Scientist: What is the target here, and what does the binder look like?

Colleague: The target is a stretch of dynein heavy chain from Plasmodiidae, the malaria parasite family; dynein is a motor protein that moves along microtubules. The binder is a 63-residue minibinder.

Scientist: These are the two sequences I'm starting from.
Target: MNKVKKNEKVIVKESIIYIKKYFALHDKTAISINELMSIILNKNFNQNIRINEKGTLDNILKKELKYEFIKVYEILKTTLGEMKECIKKIKKLRKVINEFKIKSITLYSLHTFFNSTLIYFNQDYKLKEKLHESIIHIDETCENEINRIQVIWKETPFLFLILQKFNTNKLIKECEFFLNKA
Starting binder, the first parent sequence: MSSEQEKIAKVLREFAKNFKKLAKEYSKNGGNKEDAEFFKEVAKALESKARSLEEAIKFLKKN

The predicted pose of the binder on its target:
Amino acid sequence: MNKVKKNEKVIVKESIIYIKKYFALHDKTAISINELMSIILNKNFNQNIRINEKGTLDNILKKELKYEFIKVYEILKTTLGEMKECIKKIKKLRKVINEFKIKSITLYSLHTFFNSTLIYFNQDYKLKEKLHESIIHIDETCENEINRIQVIWKETPFLFLILQKFNTNKLIKECEFFLNKA
Amino acid sequence: MSSEQEKIAKVLREFAKNFKKLAKEYSKNGGNKEDAEFFKEVAKALESKARSLEEAIKFLKKN
């Protein structure tokens, strides 16, 4: 009995940790996306440099912007990998919760939440993955595509559904109340 | 709400329309049905977000 209740608190705690982490990682990716689009739109990034003009200020600035683009692109890729790992953790937690014969009201609420939302977490990641893959093919002439990526990423339609339709904040508060009981 | 949020809602509905068109193309003979279903879900999610913005703008205009 005490081991089962102790395990339940661990599962509830890990569940809200990974739910919160996914949303925090989304915010980090949104910052990276805005930085990448700003670099793509910078005239120094896109200017043509003749071979005999090596070492000019413009050439140096272009080289620095190319380095920064690669750095931010890799940060975004790493952050997306962490988001994928959060989904894997949520899938494992759902399986563990499903194996409980007797669920507390809180554990039942978590199970219902994961059953309803896991598809939307997967769809959010899949959308971000596809948009991320598209970035290497855009330049400053693709203004419509740049705007599309930024708007979709900022508005985050699948995470919006999770937050609003399935009342994620109420669930987190319920879990926190459960964890604070002696 | 600002005129910028009205622009965002219109843009989201335009993107949803484009994803619906893409979904129809992926549903055709020889197309990837999994990708077609994904693009339908993207369109639905974009419409839901646009509708939420429009409702917020309408509420604020009444006040």
Where do they meet?

Colleague: On helical parts of the target. One patch runs from Gln123 to Lys130, a second from Asn147 to Glu155, and a third from Pro157 to Leu161. It mixes greasy residues (Leu127, Val151, Ile152, Phe158, Phe160) with charged ones (Lys126, Lys130, Arg148, Glu155). The binder's helix 1 covers the second patch, while its helix 2 reaches the first and third. Everything I say about structure or binding is a computed forecast; nobody has measured it.

Scientist: Start with A45L, on helix 2. Is this mutant a gain or a loss for binding, in your view?

Colleague: Seemingly a loss, and a large one by prediction. In the parent sequence, Ala45 sits against the target's Pro157 and Phe158. With leucine there, the model finds no placement it trusts. Probably the larger side chain doesn't fit in the space alanine leaves. The parent sequence stays.

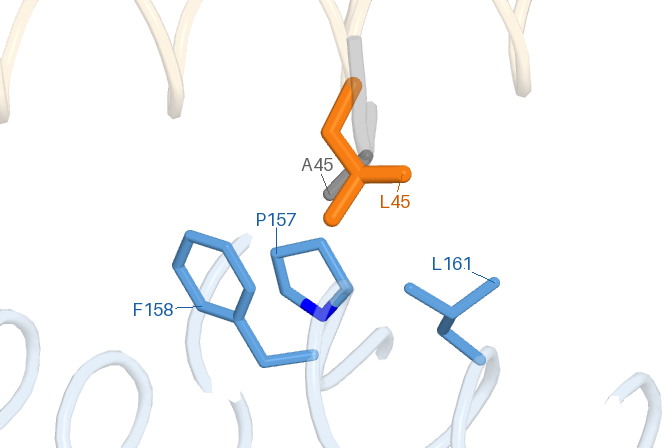
A45L close-up, with the old side chain in gray, the new one in orange and the target's Pro157, Phe158 and Leu161 in blue. The close-ups each come from a single predicted structure, whose polar contacts are dashed; the text counts only contacts that most of the models share.

Scientist: Further along helix 2, is the K49V mutant worth pursuing for binding?

Colleague: Not for binding; it is predicted to be about unchanged. Lys49 touches the target's Glu155 and Phe160 and forms a salt bridge with Glu155. Val49 gives that up and meets Pro157 and Phe160 instead. Perhaps the greasy contact makes up for the lost charge pairing. The replacement isn't carried forward.

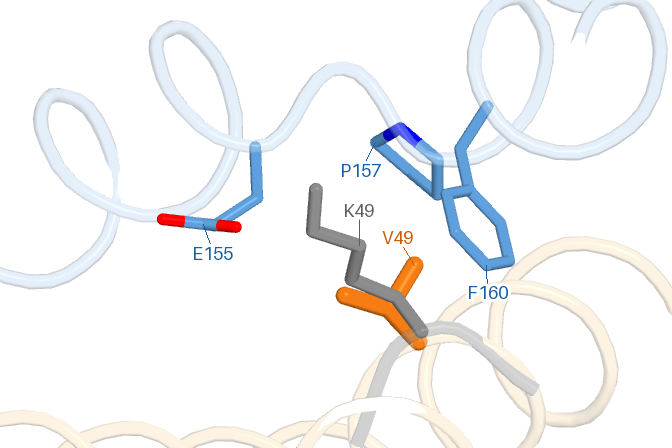
K49V close-up, with the target's Glu155, Pro157 and Phe160.

Scientist: Were the binder to carry F15S on helix 1 and F38G on helix 2 together, how would it fare against the parent sequence?

Colleague: Likely far worse, by prediction. Phe15 lies against the target's Arg148, Val151 and Ile152; Phe38 covers Gln123, Lys126, Leu127 and Lys130. Neither new residue gets a reliable placement. Both replacements strip away a large aromatic side chain, which plausibly costs greasy contact, but the pair can't tell us which matters more. The parent sequence stands.

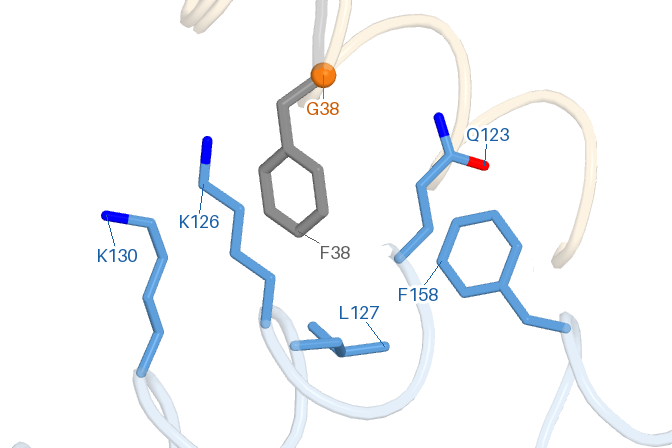
F38G close-up, the variant laid onto the earlier design's pose, with the target's Gln123, Lys126, Leu127, Lys130 and Phe158.

Scientist: Weaker or stronger: the mutant with L12F on helix 1 and F38Y on helix 2?

Colleague: Weaker, by a wide predicted margin. Leu12 normally touches the target's Val151 and Glu155, and Phe38 has the contacts I just described. The model can't settle either new side chain. Phenylalanine is bulkier than leucine, and tyrosine adds a polar hydroxyl to a ring that rests partly on Leu127; either could hurt, and the blame can't be divided. Neither is kept.

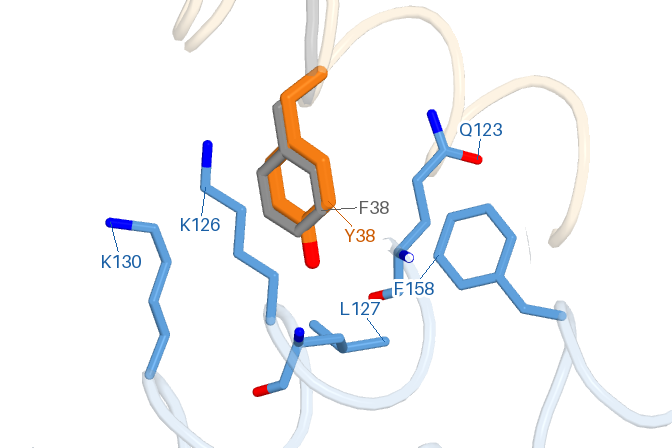
F38Y close-up, the variant laid onto the earlier design's pose, with the target's Gln123, Lys126, Leu127, Lys130 and Phe158.

Scientist: What is the expected affinity change for the L46V mutant, on helix 2?

Colleague: None to speak of. Leu46 rests on the target's Pro157; Val46 keeps that contact and adds Ile152, while the binder's Glu41 loses its contact with Phe158. One greasy side chain stands in for another, which may be why the prediction hardly moves. The parent sequence keeps Leu46.

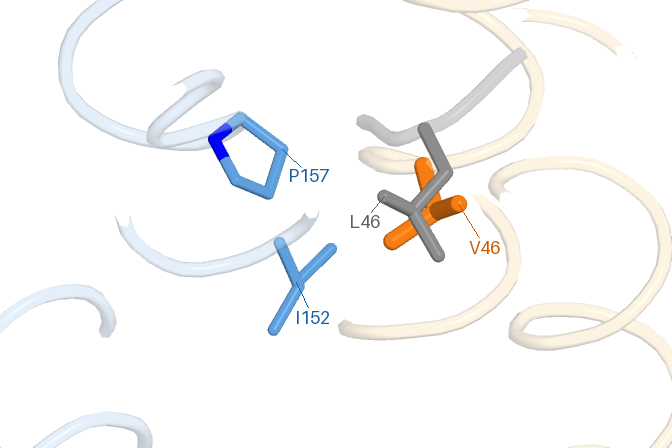
L46V close-up, with the target's Ile152 and Pro157.

Scientist: Does the D35A mutant, near the start of helix 2, enhance binding to the target?

Colleague: No, it is predicted to reduce binding severely. Asp35 forms a salt bridge with the target's Lys126. Alanine has no charge to offer that lysine, and the model no longer places the residue with any assurance. Losing the charge pairing is the likely reason. Asp35 stays.

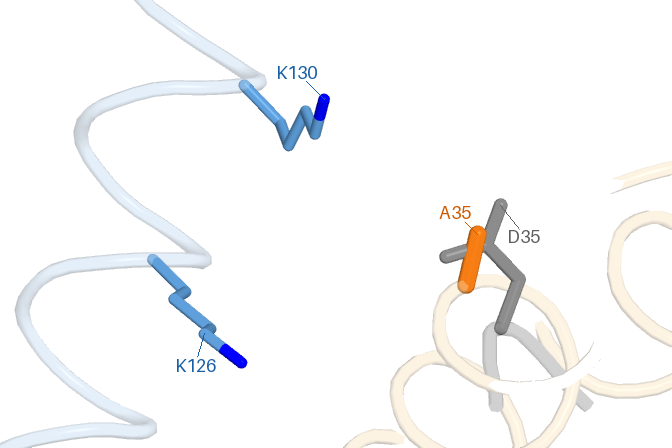
D35A close-up, with the target's Lys126 and Lys130.

Scientist: Now two neighbours on helix 2, S48Y and K49M. Is that mutant a gain or a loss?

Colleague: Seemingly a loss, a plain one in the predictions. Ser48 only grazes the target's Phe160 and Leu161, whereas Tyr48 presses against both. Met49 still touches Glu155 and Phe160 but can't form the salt bridge. That loss alone is a poor explanation, since K49V also gave up the salt bridge and came out level. The contacts don't settle it, and neither replacement is kept.

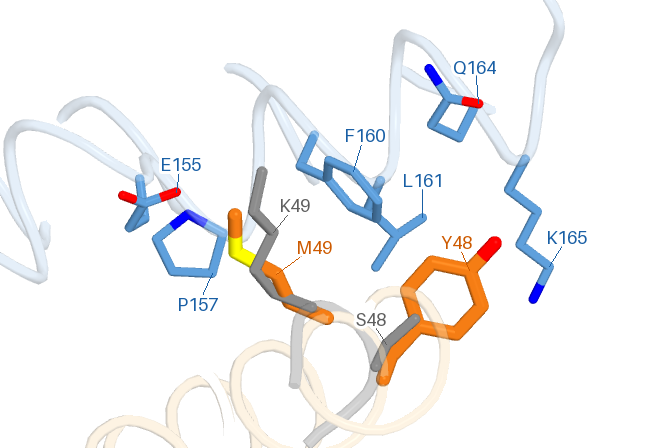
S48Y and K49M close-up, with the target's Glu155, Pro157, Phe160, Leu161, Gln164 and Lys165.

Scientist: Is V42I, in the middle of helix 2, worth pursuing for binding?

Colleague: No, it is predicted to bind worse. Val42 and Ile42 touch the same target residues, Leu127 and Phe158. The changes are elsewhere: the binder's Phe38 gains Phe158, but Asp35 loses its salt bridge with Lys126. Perhaps the slightly larger side chain disturbs its surroundings, and the lost charge pairing fits the drop. Val42 remains.

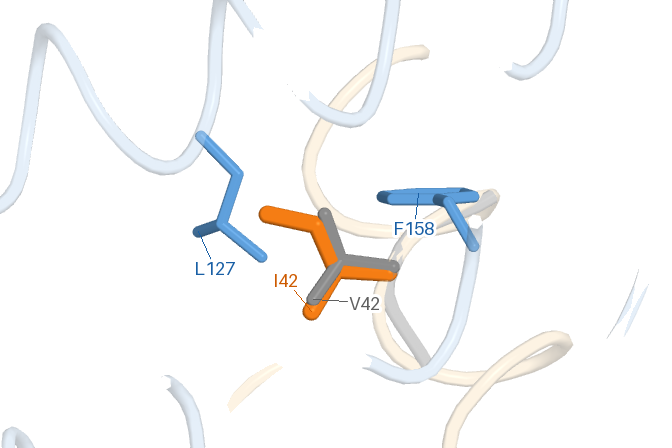
V42I close-up, with the target's Leu127 and Phe158.

Scientist: Back to position 38. Were the binder to carry F38H, how would it fare against the parent sequence?

Colleague: Likely far worse. This time the replacement is alone, so the predicted fall belongs to it. Phe38's contacts with Gln123, Lys126, Leu127 and Lys130 have no dependable counterpart for His38. Histidine is aromatic but more polar and smaller, which probably suits Leu127 and the greasy parts of the lysine side chains less well. Phe38 stays.

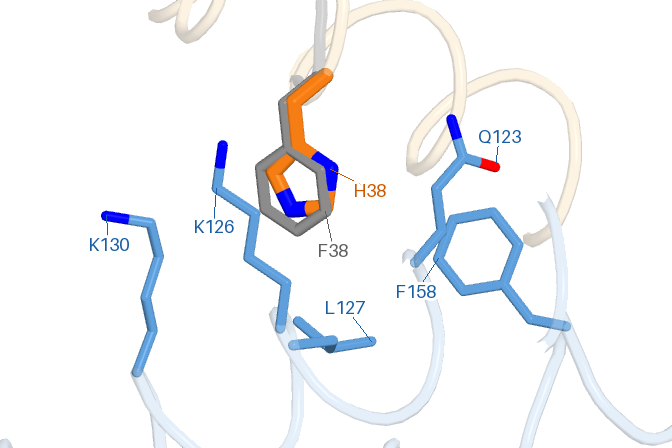
F38H close-up, the variant laid onto the earlier design's pose, with the target's Gln123, Lys126, Leu127, Lys130 and Phe158.

Scientist: Weaker or stronger: the mutant with F19W on helix 1 and L46K on helix 2?

Colleague: Weaker, and by a lot, as modelled. Phe19 touches the target's Ile152 and Leu46 touches Pro157; neither new residue finds a trustworthy position. A charged lysine against proline looks like a poor exchange, but the tryptophan may contribute too, and this pair can't separate them. The parent sequence is unchanged.

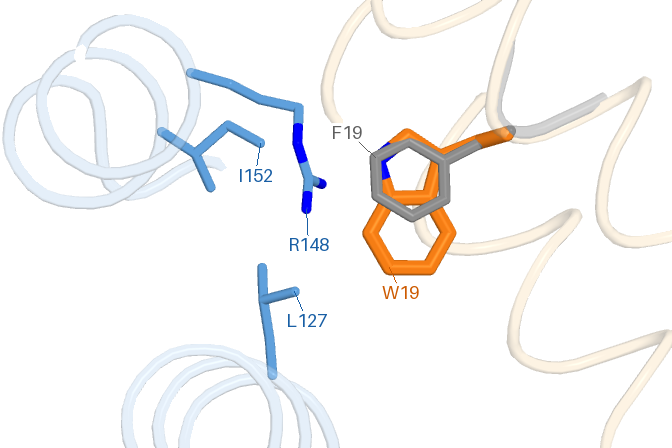
F19W close-up, the variant laid onto the earlier design's pose, with the target's Leu127, Arg148 and Ile152.

Scientist: What is the expected affinity change for F38A?

Colleague: A large decrease. Alanine is greasy but small, and the model has no firm placement for it where Phe38 covered Gln123, Lys126, Leu127 and Lys130. Set beside F38H, this suggests the site needs both bulk and greasiness here. Phe38 is retained.

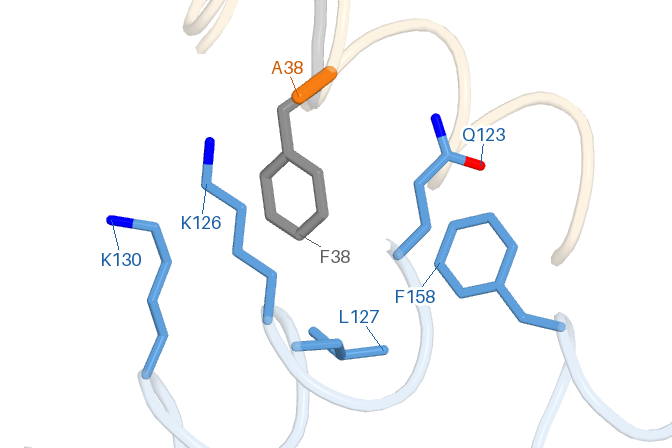
F38A close-up, the variant laid onto the earlier design's pose, with the target's Gln123, Lys126, Leu127, Lys130 and Phe158.

Scientist: Does the mutant with F15L on helix 1 and E41D on helix 2 enhance binding?

Colleague: Yes, it is predicted to enhance binding clearly. Leu15 touches only Arg148, where Phe15 also met Val151 and Ile152. Asp41 keeps Glu41's contacts with Gln123 and Phe158 and adds a hydrogen bond to Gln123. That new bond may help, but the two replacements came together, so neither can claim the gain. Both are carried forward, and this is now the parent sequence.

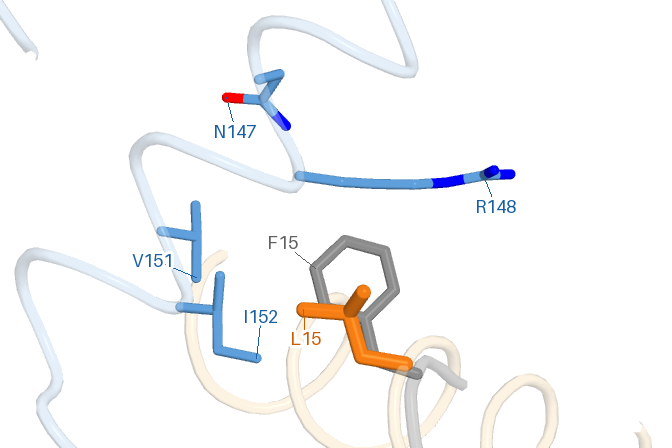
F15L close-up, with the target's Asn147, Arg148, Val151 and Ile152.

Scientist: On that new parent sequence, is L46K by itself a gain or a loss?

Colleague: Seemingly a loss, and a heavy one in the predictions. Leu46 now touches both Ile152 and Pro157, and Lys46 has no credible placement there. A positive charge probably sits badly against two greasy residues. So L46K is damaging without F19W, though that doesn't clear the tryptophan. Leu46 stays.

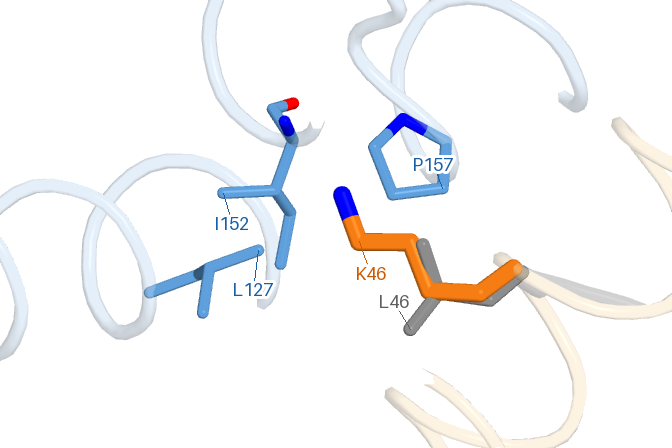
L46K close-up, the variant laid onto the earlier design's pose, with the target's Leu127, Ile152 and Pro157.

Scientist: Is the mutant with A45S and L46E, both on helix 2, worth pursuing for binding?

Colleague: No, it is predicted to bind far worse. Ala45 touches Pro157 and Phe158, Leu46 touches Ile152 and Pro157, and the model loses its grip on both positions. Each replacement adds polarity beside greasy target residues, with glutamate's charge the harsher change, but their shares can't be separated. Neither is kept.

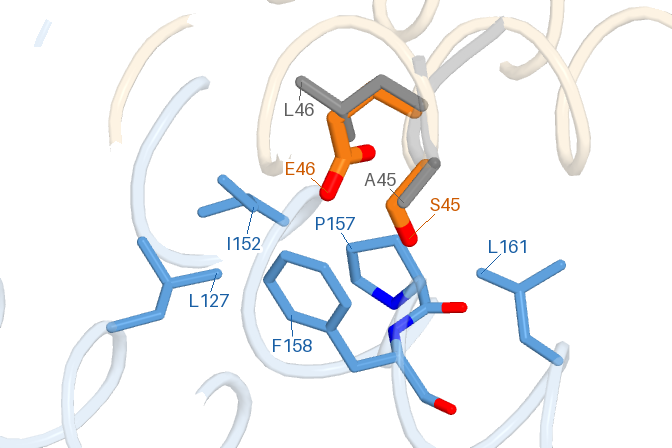
A45S and L46E close-up, the variant laid onto the earlier design's pose, with the target's Leu127, Ile152, Pro157, Phe158 and Leu161.

Scientist: Were the binder to carry L12Q on helix 1 and D41K on helix 2, how would it fare?

Colleague: Likely far worse than the parent sequence. Leu12 touches Val151 and Glu155; Asp41 touches Phe158 and hydrogen-bonds to Gln123. Neither Gln12 nor Lys41 is placed convincingly. One replacement puts a polar group near Val151, the other reverses a charge, and either might be responsible. The parent sequence holds.

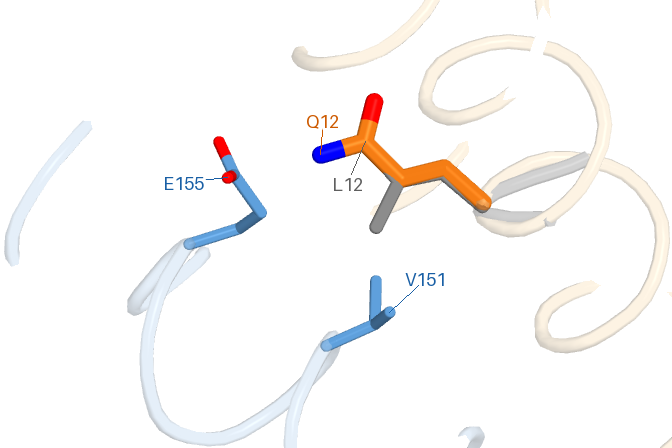
L12Q close-up, the variant laid onto the earlier design's pose, with the target's Val151 and Glu155.

Scientist: K49V again, this time on the current parent sequence. Weaker or stronger?

Colleague: Stronger, by a plain predicted margin. Lys49's salt bridge with Glu155 goes, but Val49 touches Glu155, Pro157 and Phe160, and the binder's Ala45 gains Leu161. On the starting design, Val49 missed Glu155 and the result was level. The fuller greasy contact may explain the difference, so the value of this replacement seems to depend on its background. It is carried forward.

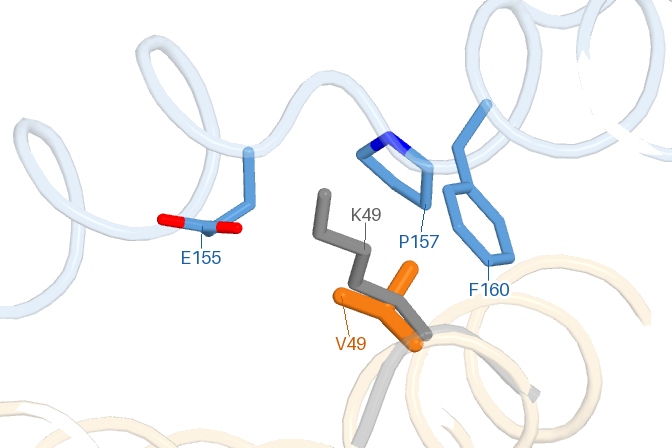
K49V close-up, with the target's Glu155, Pro157 and Phe160.

Scientist: Where does that leave the design?

Colleague: This is the overall best, predicted to be far better than the start, with F15L, E41D and K49V on board.
Final binder: MSSEQEKIAKVLRELAKNFKKLAKEYSKNGGNKEDAEFFKDVAKALESVARSLEEAIKFLKKN

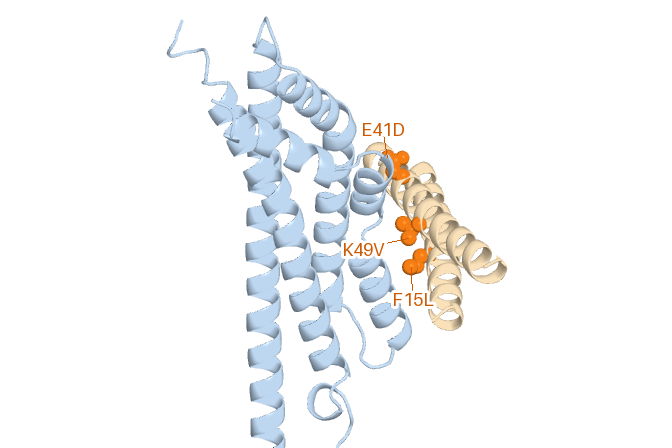
The whole final complex, with the target in pale blue, the binder in pale orange and the side chains that differ from the start as orange spheres.

Scientist: So what does this target want from a binder?

Colleague: The predictions favor a greasy helix 2 with acidic residues at chosen points. Position 38 wants phenylalanine: alanine and histidine each fail alone, and glycine and tyrosine fail in pairs. Position 35 wants a negative charge facing Lys126; in the final model Asp35 also pairs with Lys130. Position 41 appears to suit aspartate, which bonds to Gln123, though its benefit was never separated from F15L.

Near Pro157, Phe158 and Phe160, size matters as much as greasiness. Keep position 45 small, since leucine is far worse; serine is doubtful, having been tried only alongside L46E. Keep valine at 42, because even isoleucine costs something. Position 46 accepts leucine or valine but not lysine, and glutamate looks risky. Position 49 can trade its salt bridge for valine, with a gain only on the improved background.

On helix 1, leucine at 12 and phenylalanine at 19 are the safe choices, though their replacements were tested only in pairs. Leucine at 15 belongs to the winning combination. Above all, avoid putting charge against the greasy patch, or removing it opposite Lys126.